The target was the cell division protein BolA from Gammaproteobacteria, or possibly one domain of it. The site was a mainly helical surface with an adjoining strand and nearby loop residues.

Target sequence: MESTQIAALLESAFPDCRISVEGGDGKFMVTAVGDAFDGLNAVKRQQAVYRVLNGHISSGAIHAVTMRLSTPAEQASSSS

Starting minibinder, 82 residues: SNGFDADDYPPDVVELAAILLPAAMAGESDSEVRRLAEEAARKLSPRKMRRLVELLSPVLEEFPNPHLRRLLRIAREVDEAQ

Modelled complex:
Amino acid sequence: MESTQIAALLESAFPDCRISVEGGDGKFMVTAVGDAFDGLNAVKRQQAVYRVLNGHISSGAIHAVTMRLSTPAEQASSSS
Amino acid sequence: SNGFDADDYPPDVVELAAILLPAAMAGESDSEVRRLAEEAARKLSPRKMRRLVELLSPVLEEFPNPHLRRLLRIAREVDEAQ
Repeated sequence: MESTQIAALLESAFPDCRISVEGGDGKFMVTAVGDAFDGLNAVKRQQAVYRVLNGHISSGAIHAVTMRLSTPAEQASSSS
Repeated sequence: SNGFDADDYPPDVVELAAILLPAAMAGESDSEVRRLAEEAARKLSPRKMRRLVELLSPVLEEFPNPHLRRLLRIAREVDEAQ
């Protein structure tokens, strides 16, 4: 499975998020920034992404995934 | 599903679960995942560490995969060692 395919799945599920997926060989890093995460604690944010990707994780098409999930306000606070 | 809601857990438990889940899903080694779980146990009371383990069970039930199975096993071992 390609990083561009994962990005397309996530963009379809989170159309108002800025999505970036890097990696290959079954190991990917997902960065998602959007107001869709507002009001969600960190576990709930991760669950929302797992709902989109779990079929591929279970099948082995995605072997490992790192996630960075934030709102635009949170991202702005972490940049100086 | 059994009606799990992470909002029913203390914020520090949720924060530490949010460190452990992505570490396991990123394929970190068992020794690294255990180190993080032991750090969580040191930061939490024994009661809250048990709550952390309770939080992880329904996550695994909804998203069964080898990474989450090993995380739950390791977290249970750390909780039981206290």

Nothing was measured experimentally; all structures and outcomes described here were computed.

In the starting model, the binder's N-terminal loop lay against target V43 and K44, and helix 1 ran from target N41 toward the strand at V65. The end of binder helix 3 and the following loop covered target Q47 to S58. Every replacement below was in the binder.

The variant D5->N/P58->H was predicted to bind much more tightly than the starting design and was carried forward. In the N-terminal loop, a salt bridge to target K44 became a hydrogen bond, while position 58 in helix 3 had no stable target contact before or after. New hydrogen bonds joined binder A6, E62 and P64 to target N41, Q47 and N54, respectively. The binder may have settled better as a whole, but neither replacement could be credited alone.

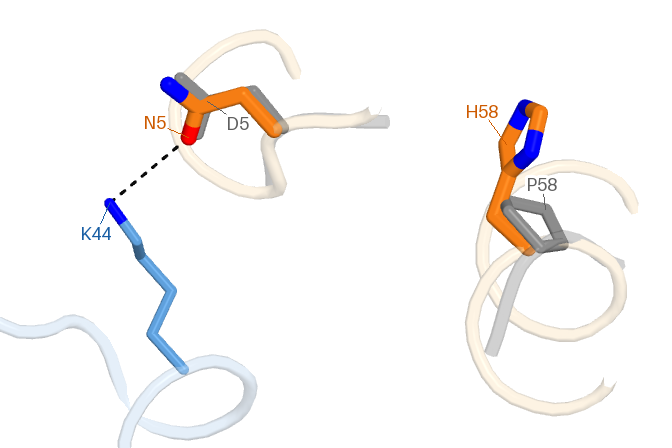
D5->N/P58->H with target K44, showing old side chains in gray, new ones in orange and the target in blue. Throughout, dashed lines are the polar contacts of just the one model drawn; the description keeps to bonds found in a majority of the models.

P66->R, in helix 4, came out ahead in the prediction and was kept. Proline had only grazed target I57 and S58, whereas the longer arginine formed a hydrogen bond to target H63. That reach may have helped, although the contact alone did not establish the cause.

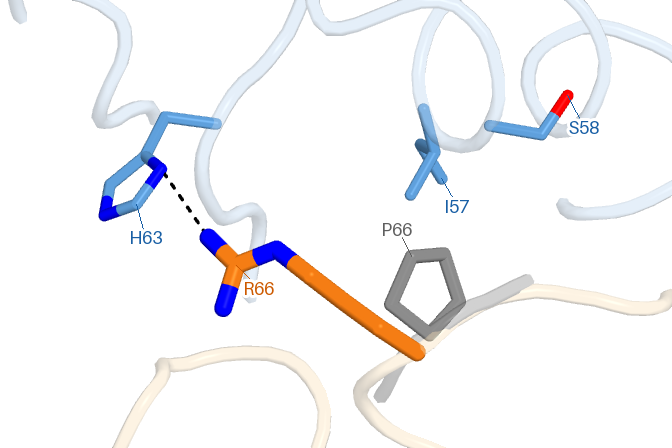
P66->R with target I57, S58 and H63.

N5->S left predicted binding about the same and was not adopted. The shorter serine gave up the hydrogen bond to target K44, suggesting that this bond contributed little.

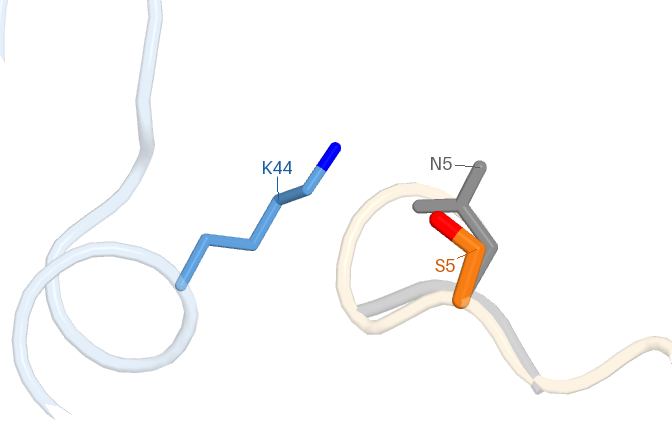
N5->S with target K44.

Next door, A6->S was computed to be neutral, and alanine stayed. Both residues rested on target V43 and hydrogen-bonded to target N41, so the hydroxyl apparently added little. Binder D7 also stopped packing against target K44.

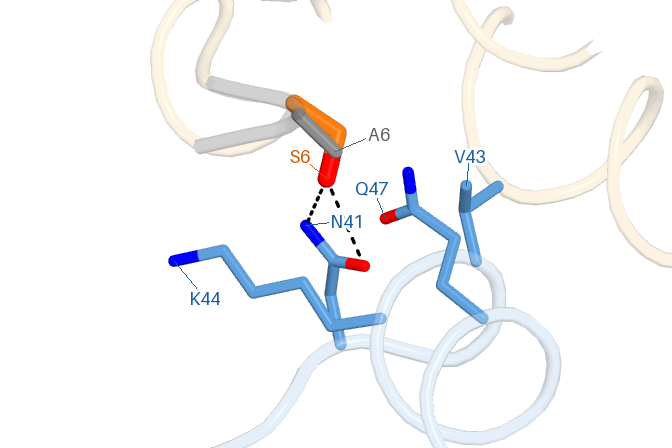
A6->S with target N41, V43, K44 and Q47.

P64->Y, in the loop before helix 4, was predicted to impair binding greatly and was discarded. Its backbone hydrogen bond moved from target N54 to S58, binder N65 lost contacts with both, and binder V59 left target Y50. The rigid proline ring may have held this loop in a shape that suited the target helix.

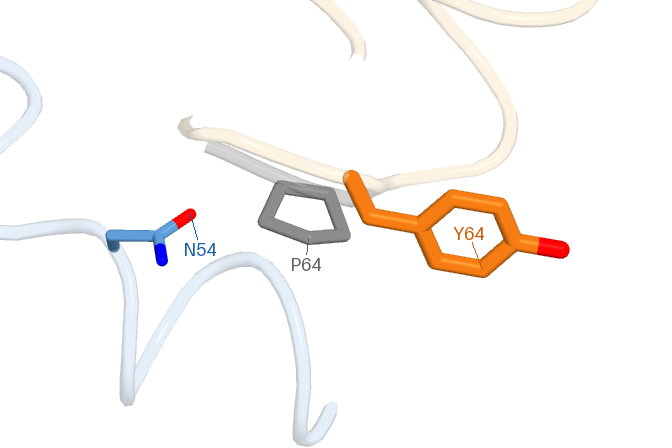
P64->Y with target N54.

F4->L/F63->N fell far behind the best design so far in the prediction. Binder F63 had spread its ring across target Q47, Y50, R51 and N54; the small, polar asparagine retained only Y50 packing and bonded to the R51 backbone. Loop position 4 lost a marginal contact with target Q47, and binder residues 5 to 7 each lost an interaction. Either loop could have accounted for the decline.

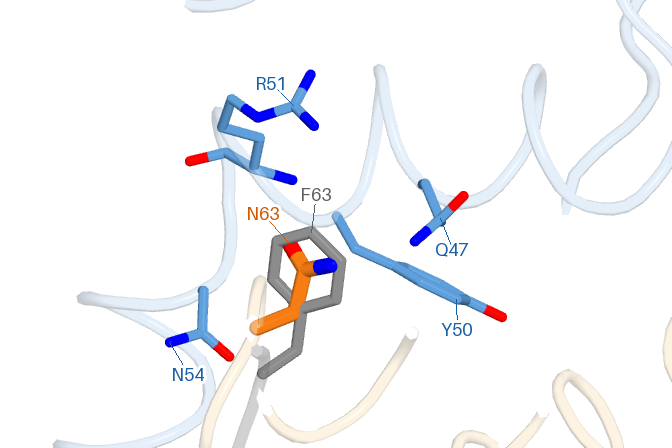
F63->N with target Q47, Y50, R51 and N54.

L55->I/H67->W was computed to be strongly unfavorable and was dropped. Position 55 in helix 3 still met target V43, and position 67 in helix 4 still bonded to the target H63 backbone. However, binder P64 and N65 lost their hydrogen bonds to target N54, and binder V59 lost target Y50. The bulky indole or the branched isoleucine may have shifted the intervening segment.

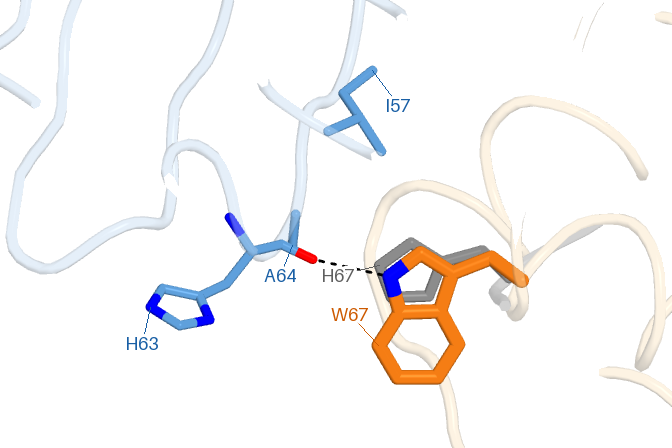
H67->W with target I57, H63 and A64.

The loop replacement N65->Y was predicted to be harmless, but brought no gain and was not kept. Tyrosine preserved the hydrogen bond to target N54 and the contact with I57, while trading S58 for packing against Y50 and N54. Contacts lost by binder V59, E62 and F63 may have offset the added aromatic surface.

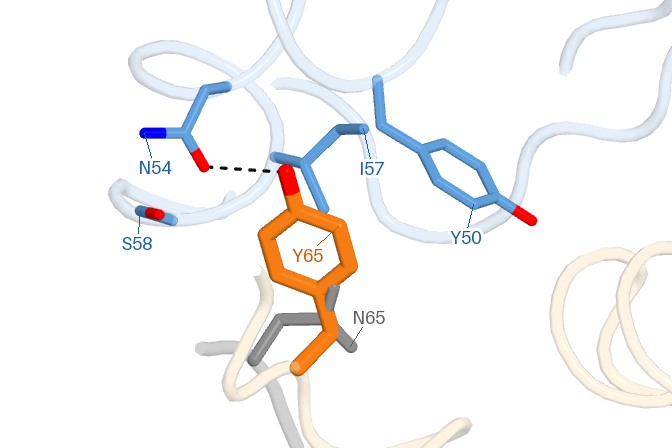
N65->Y with target Y50, N54, I57 and S58.

With A6->R/F63->W, the binder was predicted to bind much more weakly, and the pair was rejected. Arginine lost alanine's contacts with target N41 and V43, and its neighbors lost interactions with target N41 and K44. Tryptophan kept target Q47 and Y50 but no longer covered R51 and N54. Either side chain may have been too large for its place.

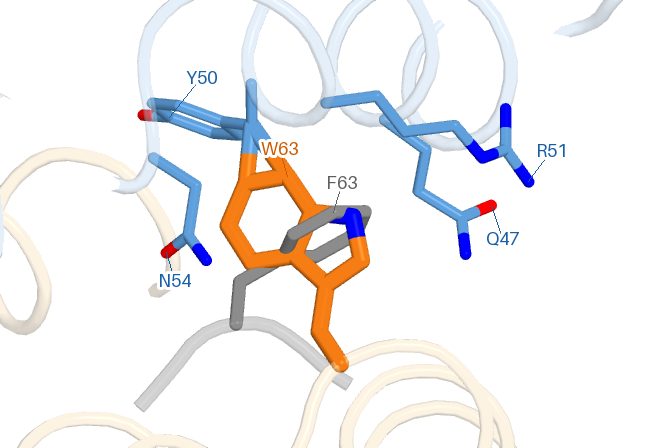
F63->W with target Q47, Y50, R51 and N54.

M25->W, in helix 1, was predicted to be very harmful, so methionine remained. The backbone hydrogen bond to target V65 and the packing against target Y50 survived, but contact with target I57 did not. Binder V59, P64 and N65 also lost contacts. Flexible methionine probably fitted between target Y50 and I57 in a way that a rigid indole could not.

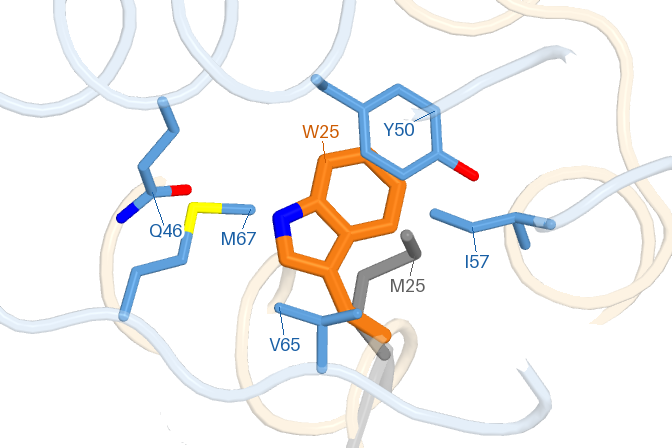
M25->W with target Q46, Y50, I57, V65 and M67.

P22->D was predicted to improve binding, and this variant became the best design so far. Proline had rested against target Q46; aspartate only brushed Q46 and M67, while binder L21 took up the Q46 contact. With no firm interaction from aspartate itself, the benefit may have come from a small adjustment of helix 1 once proline was gone.

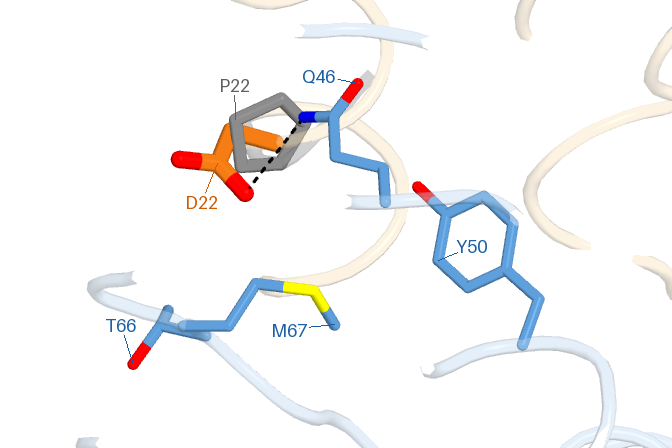
P22->D with target Q46, Y50, T66 and M67.

D7->Q/F63->Y came out level in the prediction and was not retained. Glutamine gave up aspartate's hydrogen bond to target N41 and salt bridge to target K44, and binder E62 lost its salt bridge to target R51. Tyrosine preserved all of phenylalanine's packing, and binder A6 gained contact with target K44. Those salt bridges therefore seemed dispensable, unless the other changes compensated.

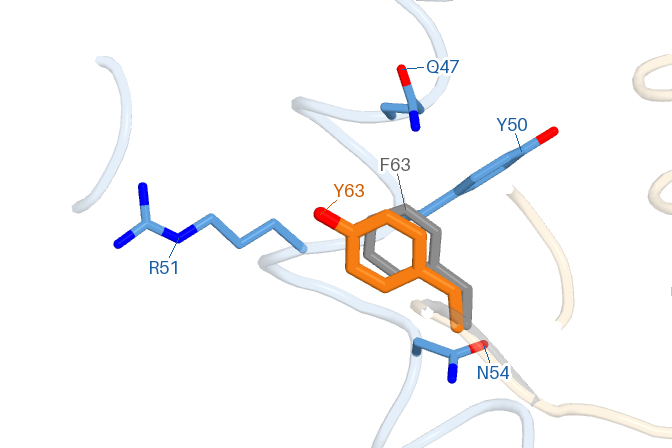
F63->Y with target Q47, Y50, R51 and N54.

R66->K made no appreciable difference to predicted binding, and arginine stayed. Lysine kept the positive charge but only skimmed target H63, which argued against an essential hydrogen bond there.

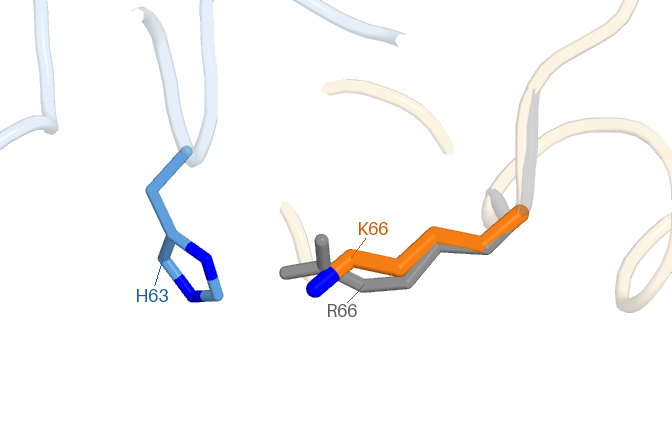
R66->K with target H63.

A26->G/R66->P was computed to be neutral and was set aside. Position 26 in helix 1 remained at the fringe of target A64, V65 and T66. Proline lost the bond to target H63, while binder D22 gained target T66 and binder V59 lost target Y50. The contacts did not clearly explain why reversing an earlier improvement carried no cost in this combination.

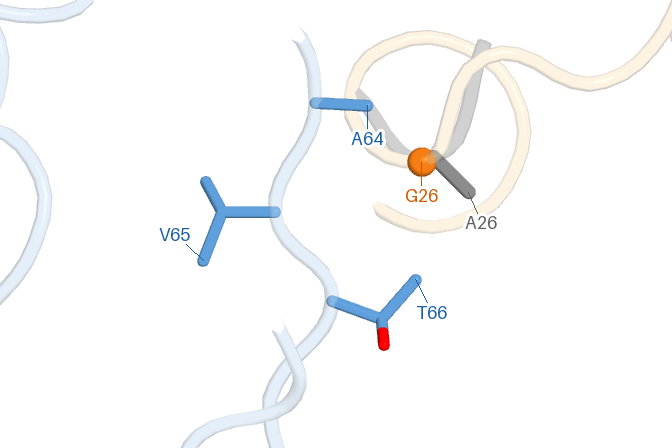
A26->G with target A64, V65 and T66.

A18->E, in helix 1, came out behind in the prediction and was dropped. Glutamate still lay against target A42, but the backbone hydrogen bond to target Q46 disappeared. A long, charged side chain may have prevented the close approach that alanine allowed.

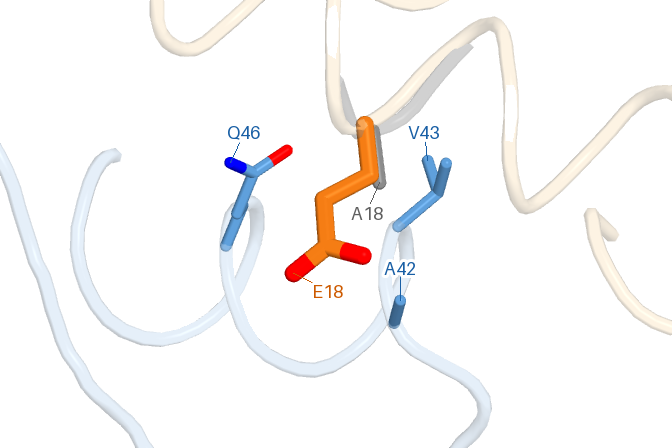
A18->E with target A42, V43 and Q46.

N65->D/H67->F was predicted to weaken binding markedly and was not kept. Aspartate lost asparagine's hydrogen bond to target N54 and its packing against I57 and S58, leaving only a glancing contact with I57. Phenylalanine leaned on target H63 but lost the bond to its backbone, and binder V59 left target Y50. Both replacements removed a side-chain hydrogen bond donor, and either loss could have mattered.

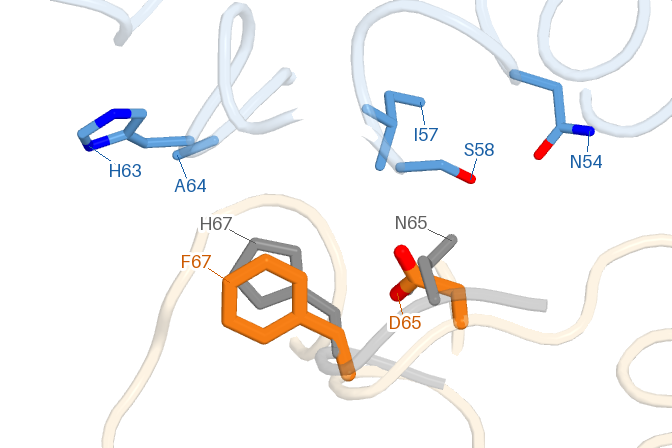
N65->D/H67->F with target N54, I57, S58, H63 and A64.

For D22->Y/F63->S, the computed effect was highly unfavorable, and neither replacement was retained. Tyrosine settled on target T66, while binder L21 lost target Q46. Serine kept only target N54 from the patch that phenylalanine had covered, although binder V59 gained target Q47. Loss of the ring was a plausible cause, but it was not isolated.

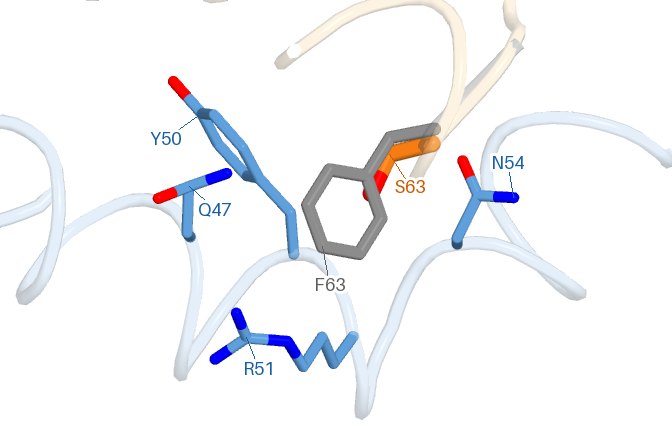
F63->S with target Q47, Y50, R51 and N54.

E15->Y/N65->D came out far behind in the prediction and was discarded. Position 15 in helix 1 lost only a faint contact with target A42. Aspartate again gave up target N54 and S58, and binder V59 again left target Y50. The recurrence cast suspicion on aspartate, though it was not tested alone.

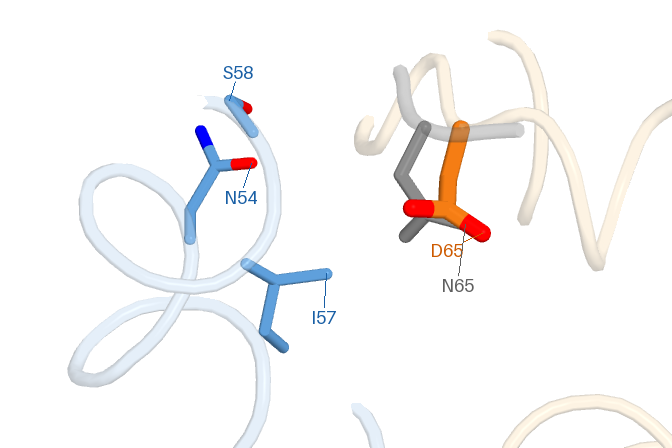
N65->D with target N54, I57 and S58.

E15->K was predicted to be neither helpful nor harmful, and glutamate remained. It had scarcely reached target A42, and lysine made no lasting contact, consistent with a peripheral position that tolerated charge reversal.

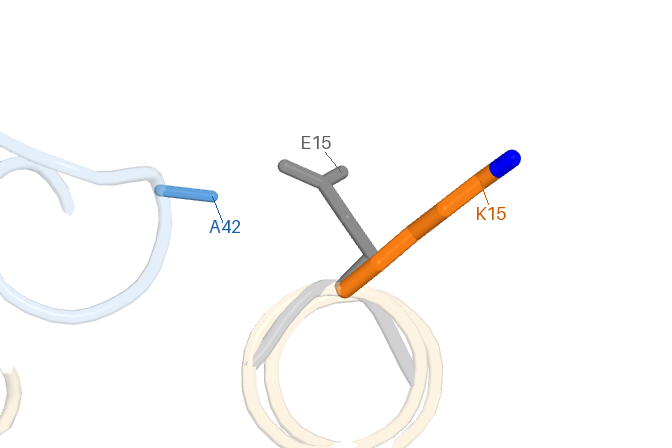
E15->K with target A42.

The best design overall carried D5->N/P22->D/P58->H/P66->R. It was predicted to bind much more tightly than the starting design, and its interface was modelled with confidence.

Final sequence: SNGFNADDYPPDVVELAAILLDAAMAGESDSEVRRLAEEAARKLSPRKMRRLVELLSHVLEEFPNRHLRRLLRIAREVDEAQ

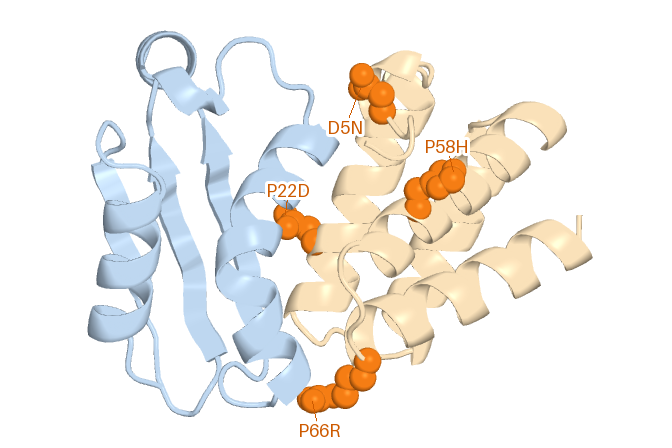
The final complex, with the target in pale blue, the binder in pale orange and side chains that differ from the start as orange spheres.

Taken together, the predictions favored a binder that covered the target helix around Y50 with closely fitted side chains: flexible methionine at binder position 25 and a single aromatic ring, phenylalanine or tyrosine, at 63. Beside these, they favored proline at 64, a hydrogen bond donor for target N54 at 65 (asparagine or tyrosine), and histidine at 67. Around target A42 and V43, small residues suited binder positions 6 and 18, with V14, L21 and L55 supplying nonpolar packing. Aspartate was preferred to proline at binder position 22, whereas individual salt bridges appeared to matter little.

The replacements to avoid, according to the predictions, were tryptophan at 25, tyrosine at 64 and, less severely, glutamate at 18. Evidence from paired replacements alone also argued against small polar residues or tryptophan at 63, aspartate at 65, phenylalanine or tryptophan at 67, and arginine at 6.